Antibody Fv variants against large ribosomal subunit protein bL9

The target is bacterial large ribosomal subunit protein bL9: MKVILQKDIKGTGKKGELHEVSDGYARNYLFPRGLAVEASKNALNELENREAAKAHHLAEEKKQAEENAKVIETKTLSIKAKAGASGRLFGAVTAKEIAEELKAQTGIAVDKRKIITPEIKAYGEYTCEVKLNQGITAKLMVQIGE

The starting Fv, numbered sequentially along each chain (H: heavy, L: light; target residues have no prefix), is: VH: QVQLQESGPGLVKPSETLSLTCTVSGFIKDFDLDHWVRQAPGKGLEWLGVITDDGTTYYNTPFTSRLTISVDTSKNQFSLKLSSVTAADTAVYYCARVLLDYDFHWGQGTLVTVSS VL: EIVLTQSPDFQSVTPKEKVTITCRASQSIRKDLHWYQQKPDQSPKLLIKHASTLLSGIPSRFSGSGSGTDFTLTINSLEAEDAATYYCQQDYSLLLTFGQGTKLEIK

The two are predicted to dock like this:
Amino acid sequence: MKVILQKDIKGTGKKGELHEVSDGYARNYLFPRGLAVEASKNALNELENREAAKAHHLAEEKKQAEENAKVIETKTLSIKAKAGASGRLFGAVTAKEIAEELKAQTGIAVDKRKIITPEIKAYGEYTCEVKLNQGITAKLMVQIGE
Amino acid sequence: QVQLQESGPGLVKPSETLSLTCTVSGFIKDFDLDHWVRQAPGKGLEWLGVITDDGTTYYNTPFTSRLTISVDTSKNQFSLKLSSVTAADTAVYYCARVLLDYDFHWGQGTLVTVSS
Amino acid sequence: EIVLTQSPDFQSVTPKEKVTITCRASQSIRKDLHWYQQKPDQSPKLLIKHASTLLSGIPSRFSGSGSGTDFTLTINSLEAEDAATYYCQQDYSLLLTFGQGTKLEIK
Repeated sequence: MKVILQKDIKGTGKKGELHEVSDGYARNYLFPRGLAVEASKNALNELENREAAKAHHLAEEKKQAEENAKVIETKTLSIKAKAGASGRLFGAVTAKEIAEELKAQTGIAVDKRKIITPEIKAYGEYTCEVKLNQGITAKLMVQIGE
Repeated sequence: QVQLQESGPGLVKPSETLSLTCTVSGFIKDFDLDHWVRQAPGKGLEWLGVITDDGTTYYNTPFTSRLTISVDTSKNQFSLKLSSVTAADTAVYYCARVLLDYDFHWGQGTLVTVSS
Repeated sequence: EIVLTQSPDFQSVTPKEKVTITCRASQSIRKDLHWYQQKPDQSPKLLIKHASTLLSGIPSRFSGSGSGTDFTLTINSLEAEDAATYYCQQDYSLLLTFGQGTKLEIK
């Protein structure tokens, strides 16, 4: 018969998994100990709904990350900074400031730890890498000016 | 890769207690059924009994007065004691562990001879 | 106690022939019937579980059928390596039982 595990069983299966077992094994061992329940039509439908919901959420996250990557790659982020007579910025532009400006200009929030940037100490154009969900990455063009 | 290995004396005197240990390696399980089966020379397979990891035992009817099966989960071992043996208890003894989905793992077997 | 009775006890067969071994249970065991092959000086080897489910790595010439009380192991086109003793076994009860065995030999 088919059963749904009610507890994790190390090396064999996790709670919620569907397994095929002998009827006697289920009736005499698994059910009395609360280790599994018979996979009824309702229980199978509920399991299928949970798996579909998980897949849908993961697909939505990936789709959103891909859409965000397209926006990021089509945009040049303009950041204003002050420089001295030598052309050096008074303060370096950091991943934190890039994340803040990205959110302000695109609405896309990214953890500053997910932004890989070169050292920015002068006016100019720079390319950063943004790590998004589900292994998606995007190249972010940043222009520093007055 | 679960492996089972029987160990114990290969020769036991009549009226004494036959004692075997099965050591399970390469895998730790919380919810197992651990079996002993024997086979006398030239004869068929004979199921002796089972123990669960919580210590519950079920014995084949002819052996209920002589058989003790125990488990030591800290060593991943289970054991067989058969008291008051006779020549009729000479057999190859197998241990086996049943995993979920009827995944039966057998030891290699160990011959125990009951002789004076 | 659930008694399993196999038939025949012994059979001498010619290679490439079809072989049928039966197992009859003393009460209904639904599909909780399993088939083992045992060659001399070896541990039993599971061939078929739950009456009809062939294990991975077992040749497709082996098949099983039945439910309730009457079960059959079939070998389509016997090969020399199939000479062995075959046992049915039930786990409908926690008190497991084996059939008495069927020994197959090659003529």

All structures and binding effects here are computed predictions, and none comes from an experiment.

Q: What follows from H:Lys29Gly in CDR-H1 together with L:His50Ser in CDR-L2?

A: The modelled interface deteriorates, so the starting design remains the incumbent. H:Lys29 rests against Thr12, while L:His50 contacts Val21 and hydrogen-bonds to Ser22. Shorter residues may forfeit these contacts, but the variant cannot be placed reliably on the target.

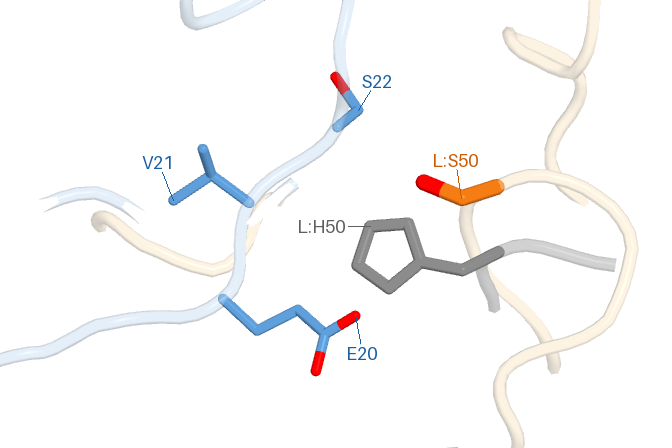
L:His50Ser near Glu20, Val21 and Ser22, with the old side chain gray, the new one orange and target residues blue. Only one of the repeated predictions is pictured each time, with dashes for its possible hydrogen bonds; only those that persist from model to model count as bonds in the text.

Q: How does H:Val98His in CDR-H3 fare?

A: It improves the modelled interface, and this design becomes the incumbent. Valine has no lasting target contact, whereas histidine reaches Tyr25. That ring contact, perhaps with a new backbone bond between L:Tyr92 and Gly24, appears to outweigh hydrogen bonds lost by L:Asp32 and L:His50.

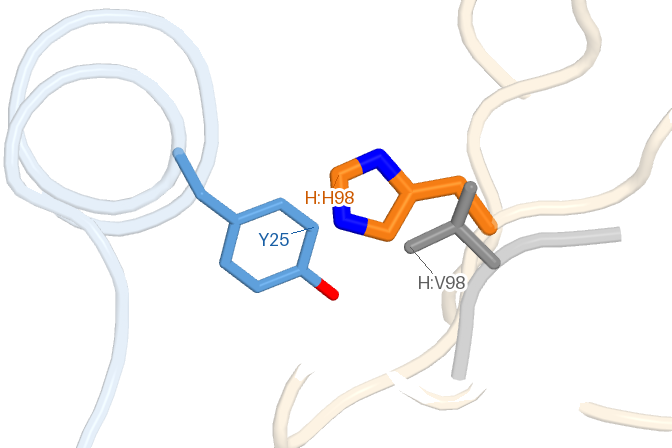
H:Val98His beside Tyr25.

Q: What about L:Asp32His in CDR-L1 with L:Tyr92His in CDR-L3?

A: The modelled interface deteriorates sharply. In the incumbent, L:Asp32 hydrogen-bonds to the Asp23 backbone, and L:Tyr92 lies against Asp23 while its backbone bonds to Gly24 and Arg27. The variant has no dependable pose, and neither substitution can be singled out.

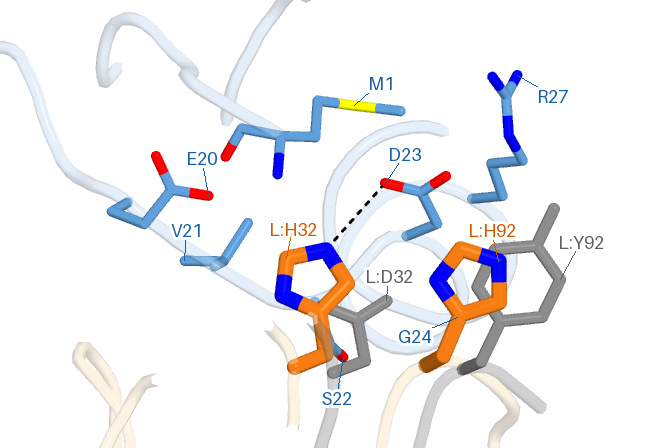
L:Asp32His and L:Tyr92His around Ser22, Asp23, Gly24 and Arg27.

Q: What do H:Tyr58Ser in CDR-H2 and L:Ser93Leu in CDR-L3 do?

A: They leave the modelled interface about the same and are not kept. H:58 loses a faint contact with Asn28, while L:93 goes from grazing Gly24 to grazing Asn28. Both positions seem peripheral.

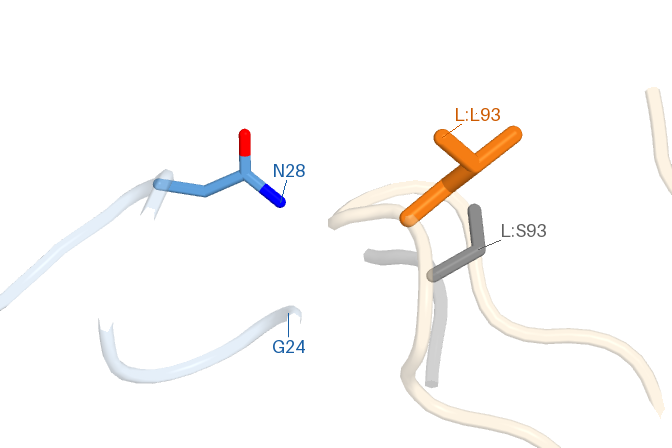
L:Ser93Leu near Gly24 and Asn28.

Q: How does a design with H:Phe31His in CDR-H1 and L:Arg30Gly in CDR-L1 compare?

A: The modelled interface holds roughly steady, and the incumbent stays. H:31 gives up Ile9, retains Tyr29 and Leu35, and adds a hydrogen bond from its backbone to Tyr29. L:30 loses its salt bridge to Asp23, which may be dispensable or offset by the gains.

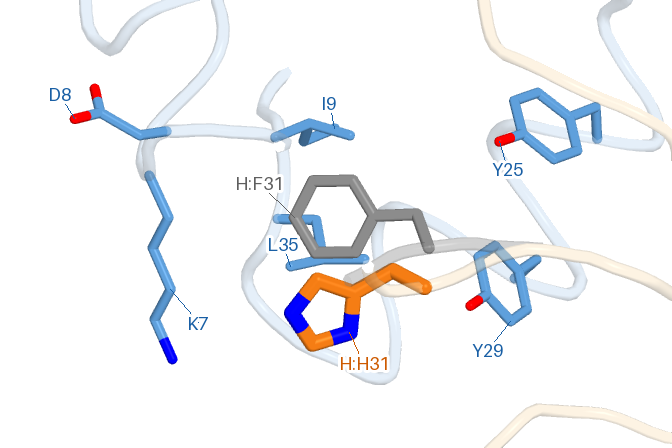
H:Phe31His among Ile9, Tyr25, Tyr29 and Leu35.

Q: What happens with L:Asp91Gly and L:Tyr92Gly, neighbours in CDR-L3?

A: The modelled interface deteriorates. L:91 trades its hydrogen bond to Ser22 for a backbone bond to Gly24, while L:92 loses its bonds to Gly24 and Arg27 and only brushes Asp23. Adjacent glycines may also loosen the loop.

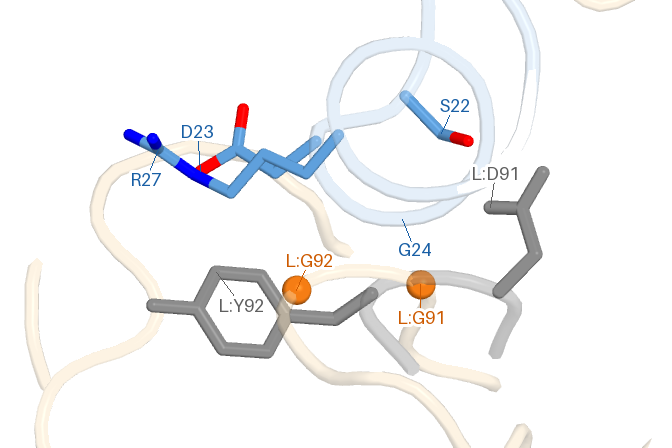
L:Asp91Gly and L:Tyr92Gly beside Ser22, Asp23, Gly24 and Arg27.

Q: What results from H:Phe31Gly in CDR-H1 plus H:Thr56Val in CDR-H2?

A: The modelled interface improves, and both substitutions carry forward. H:31 exchanges ring packing against Ile9, Tyr29 and Leu35 for hydrogen bonds from its backbone to Tyr25 and Tyr29, and H:Asp30 gains a backbone bond to Lys10. H:56 loses its hydrogen bond to Arg33. Glycine may let the loop settle closer, though its effect is not isolated.

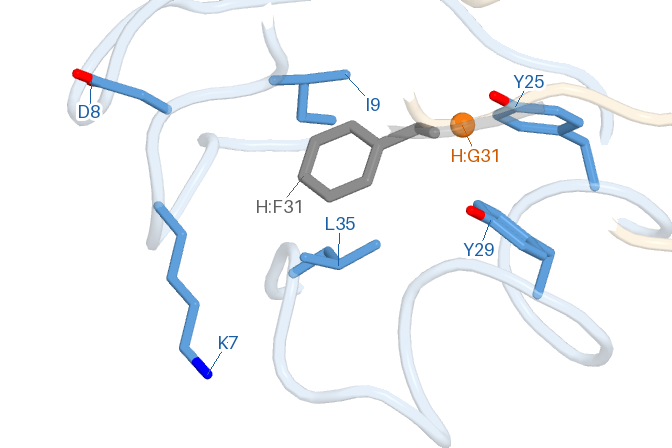
H:Phe31Gly among Ile9, Tyr25, Tyr29 and Leu35.

Q: How do H:Asp30Trp in CDR-H1 and L:Asp32Tyr in CDR-L1 fare?

A: With this pair the modelled interface deteriorates greatly. The aspartates hydrogen-bond to the backbones of Lys10 and Asp23, respectively. Bulky rings may not fit there, but the variant's placement is too uncertain to tell.

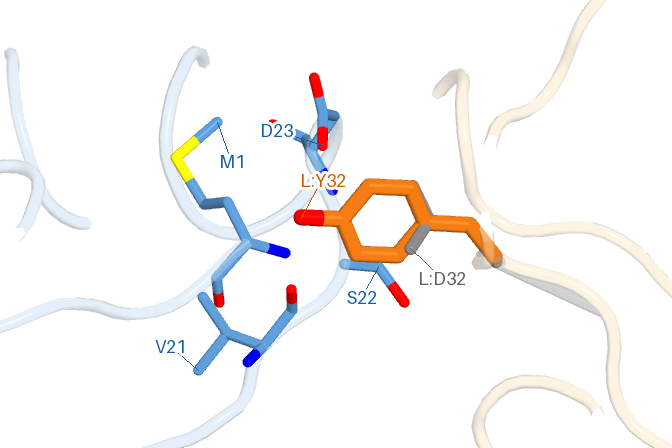
L:Asp32Tyr, overlaid on the earlier design's pose, near Val21, Ser22 and Asp23.

Q: What does H:Asp53Ile in CDR-H2 do?

A: The modelled interface deteriorates markedly. Aspartate contacts and hydrogen-bonds to Tyr29 on the target helix, whereas isoleucine hardly reaches it. Bonds to Tyr25 and Gly24 vanish elsewhere, suggesting that this polar contact helps seat the Fv.

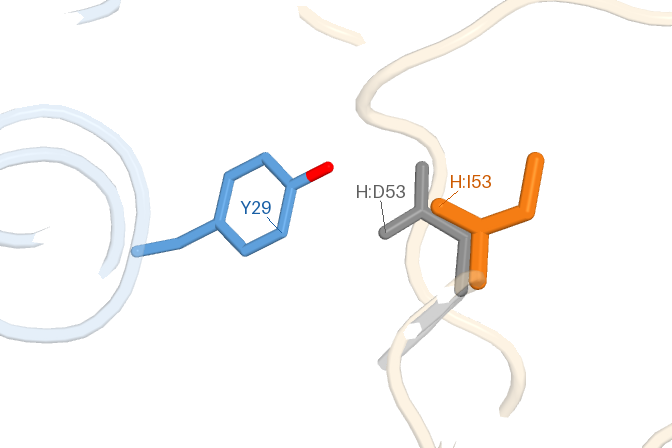
H:Asp53Ile beside Tyr29.

Q: And H:Asp54Ser, next along CDR-H2?

A: A large deterioration of the modelled interface follows. The salt bridge with Arg33 gives way to a glancing contact, and H:Asp53 loses its packing against Tyr29. New light-chain hydrogen bonds apparently cannot replace the charge pair.

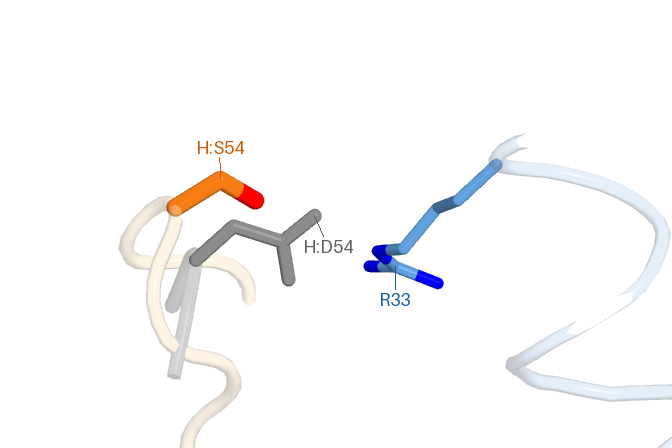
H:Asp54Ser beside Arg33.

Q: What comes of H:Asp30Gln and H:Asp32Tyr, both in CDR-H1?

A: The modelled interface improves, making this design the incumbent. H:30 keeps its packing and backbone bond with Lys10, drops a side-chain bond there, and adds one from its backbone to Thr12. H:32 only skims Tyr29 before and after. These small shifts do not clearly explain the gain or assign it to either substitution.

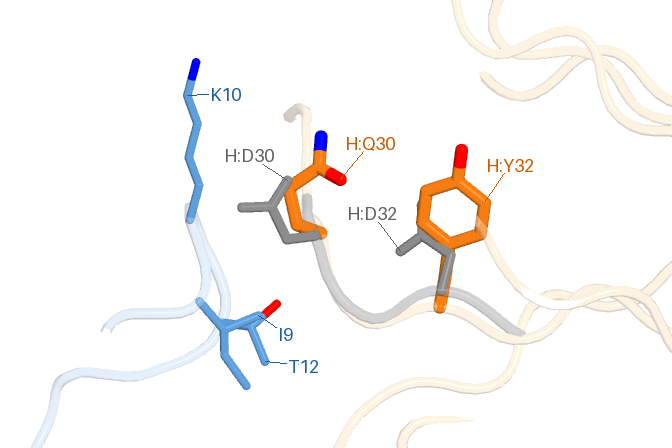
H:Asp30Gln and H:Asp32Tyr near Ile9, Lys10 and Thr12.

Q: What is the effect of H:Lys29Tyr in CDR-H1 with L:Asp91Gly in CDR-L3?

A: Little changes in the modelled interface overall, so neither is retained. H:29 leaves Gly11 and just grazes Lys10. L:91 loses Ser22 but keeps its backbone bond to Gly24, and H:Tyr102 picks up Ser22, perhaps compensating. This hints that the earlier glycine pair suffers from losing L:Tyr92 or from their combined flexibility.

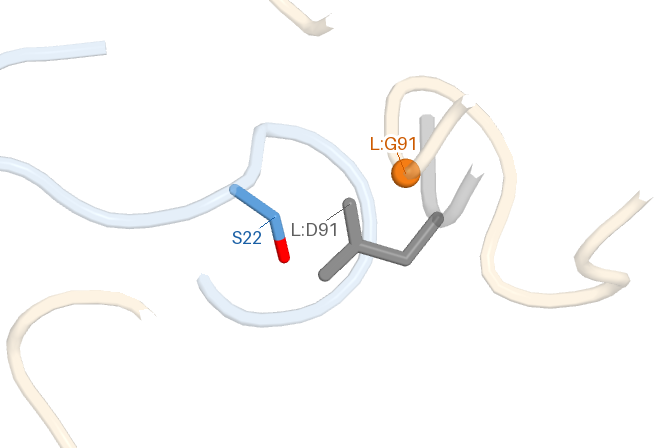
L:Asp91Gly beside Ser22.

Q: How does H:Asp101Tyr in CDR-H3 compare?

A: The modelled interface deteriorates steeply. Aspartate sits against His19 on a target strand and hydrogen-bonds to it, while tyrosine lies against Glu20 instead. Light-chain contacts with Glu20 and Gly24 also go, so the larger ring may disturb the surrounding fit.

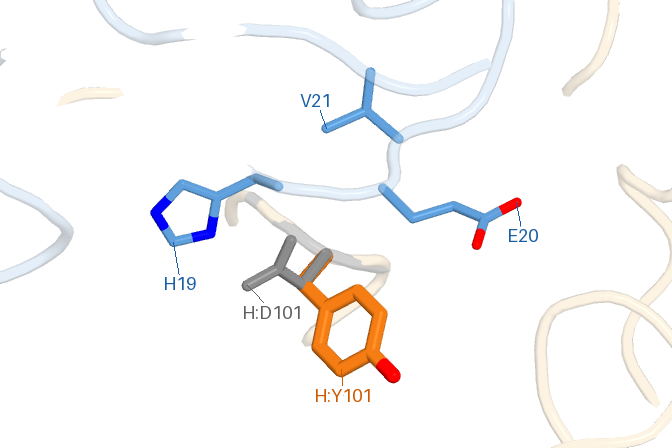
H:Asp101Tyr near His19, Glu20 and Val21.

Q: What about H:Leu99Gln in CDR-H3 with L:Ser93Leu in CDR-L3?

A: The modelled interface is essentially unchanged, and the incumbent stands. H:99 keeps a marginal contact with Tyr25 and loses one with Thr12, while L:93 still only brushes Gly24. Neither side chain seems to contribute much.

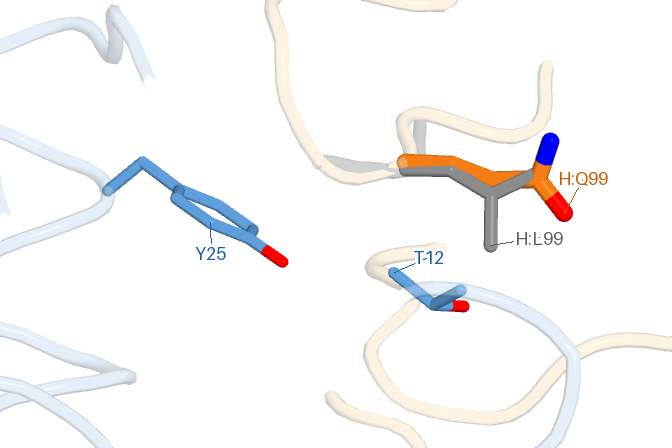
H:Leu99Gln near Thr12 and Tyr25.

Q: What happens when CDR-H3 takes H:Leu100His and H:Asp101Glu?

A: The modelled interface deteriorates. Histidine preserves leucine's contacts with Thr12, His19, Val21 and Tyr25 and adds hydrogen bonds to His19 and Tyr25. The longer glutamate, however, leaves His19 for the Glu20 backbone. Either that shift or the burial of a polar ring could be responsible.

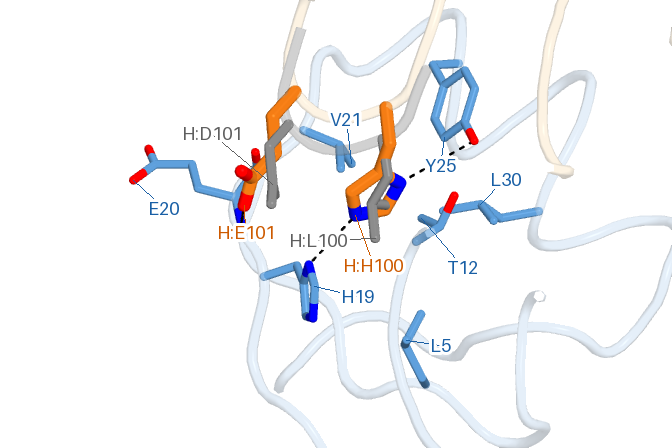
H:Leu100His and H:Asp101Glu among Thr12, His19, Glu20, Val21 and Tyr25.

Q: What does H:Asp101Leu in CDR-H3 do alone?

A: The modelled interface deteriorates severely. Leucine still touches His19 but cannot hydrogen-bond through its side chain, which suggests that packing alone is insufficient here.

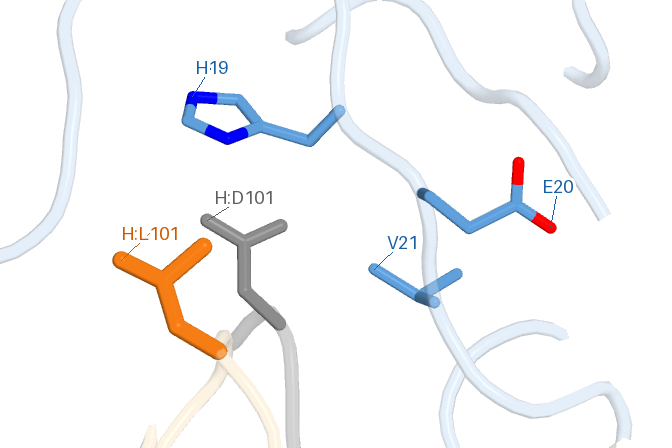
H:Asp101Leu near His19, Glu20 and Val21.

The best design in the series carries H:Asp30Gln, H:Phe31Gly, H:Asp32Tyr, H:Thr56Val and H:Val98His: VH: QVQLQESGPGLVKPSETLSLTCTVSGFIKQGYLDHWVRQAPGKGLEWLGVITDDGVTYYNTPFTSRLTISVDTSKNQFSLKLSSVTAADTAVYYCARHLLDYDFHWGQGTLVTVSS VL: EIVLTQSPDFQSVTPKEKVTITCRASQSIRKDLHWYQQKPDQSPKLLIKHASTLLSGIPSRFSGSGSGTDFTLTINSLEAEDAATYYCQQDYSLLLTFGQGTKLEIK

Its modelled interface is far better than that of the starting design, and is predicted with moderate confidence.

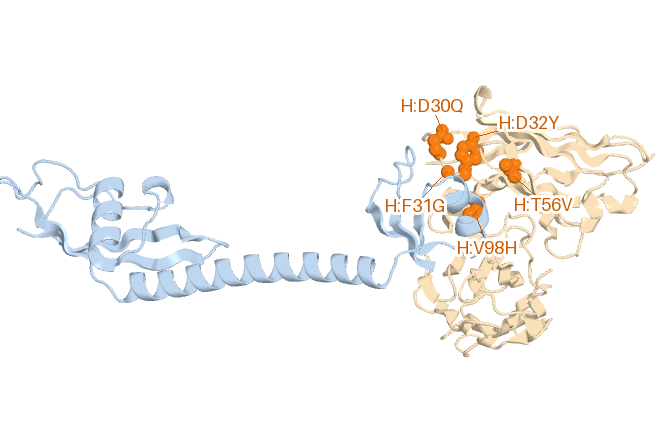
The whole final complex, with the target pale blue, the binder pale orange and side chains that differ from the start as orange spheres.

Against this target, the predictions most clearly favor three heavy-chain aspartates: H:Asp53 for Tyr29, H:Asp54 for Arg33 and H:Asp101 for His19. They also favor histidine at H:98, within reach of Tyr25. On evidence from paired substitutions, they prefer a hydrophobic H:Leu100 between Thr12, His19, Val21 and Tyr25, and a CDR-H1 whose H:Gln30 and H:Gly31 offer backbone hydrogen bonds to Lys10, Thr12 and Tyr25.

In the light chain, the predictions favor keeping the small, polar L:Asp32 and the rings of L:His50 and L:Tyr92 along the stretch from Glu20 to Gly24, though none is tested alone. H:58, H:99 and L:93 appear tolerant. The changes to avoid are uncharged replacements for the three heavy-chain aspartates and, less certainly, rings at L:32 or adjacent glycines in CDR-L3.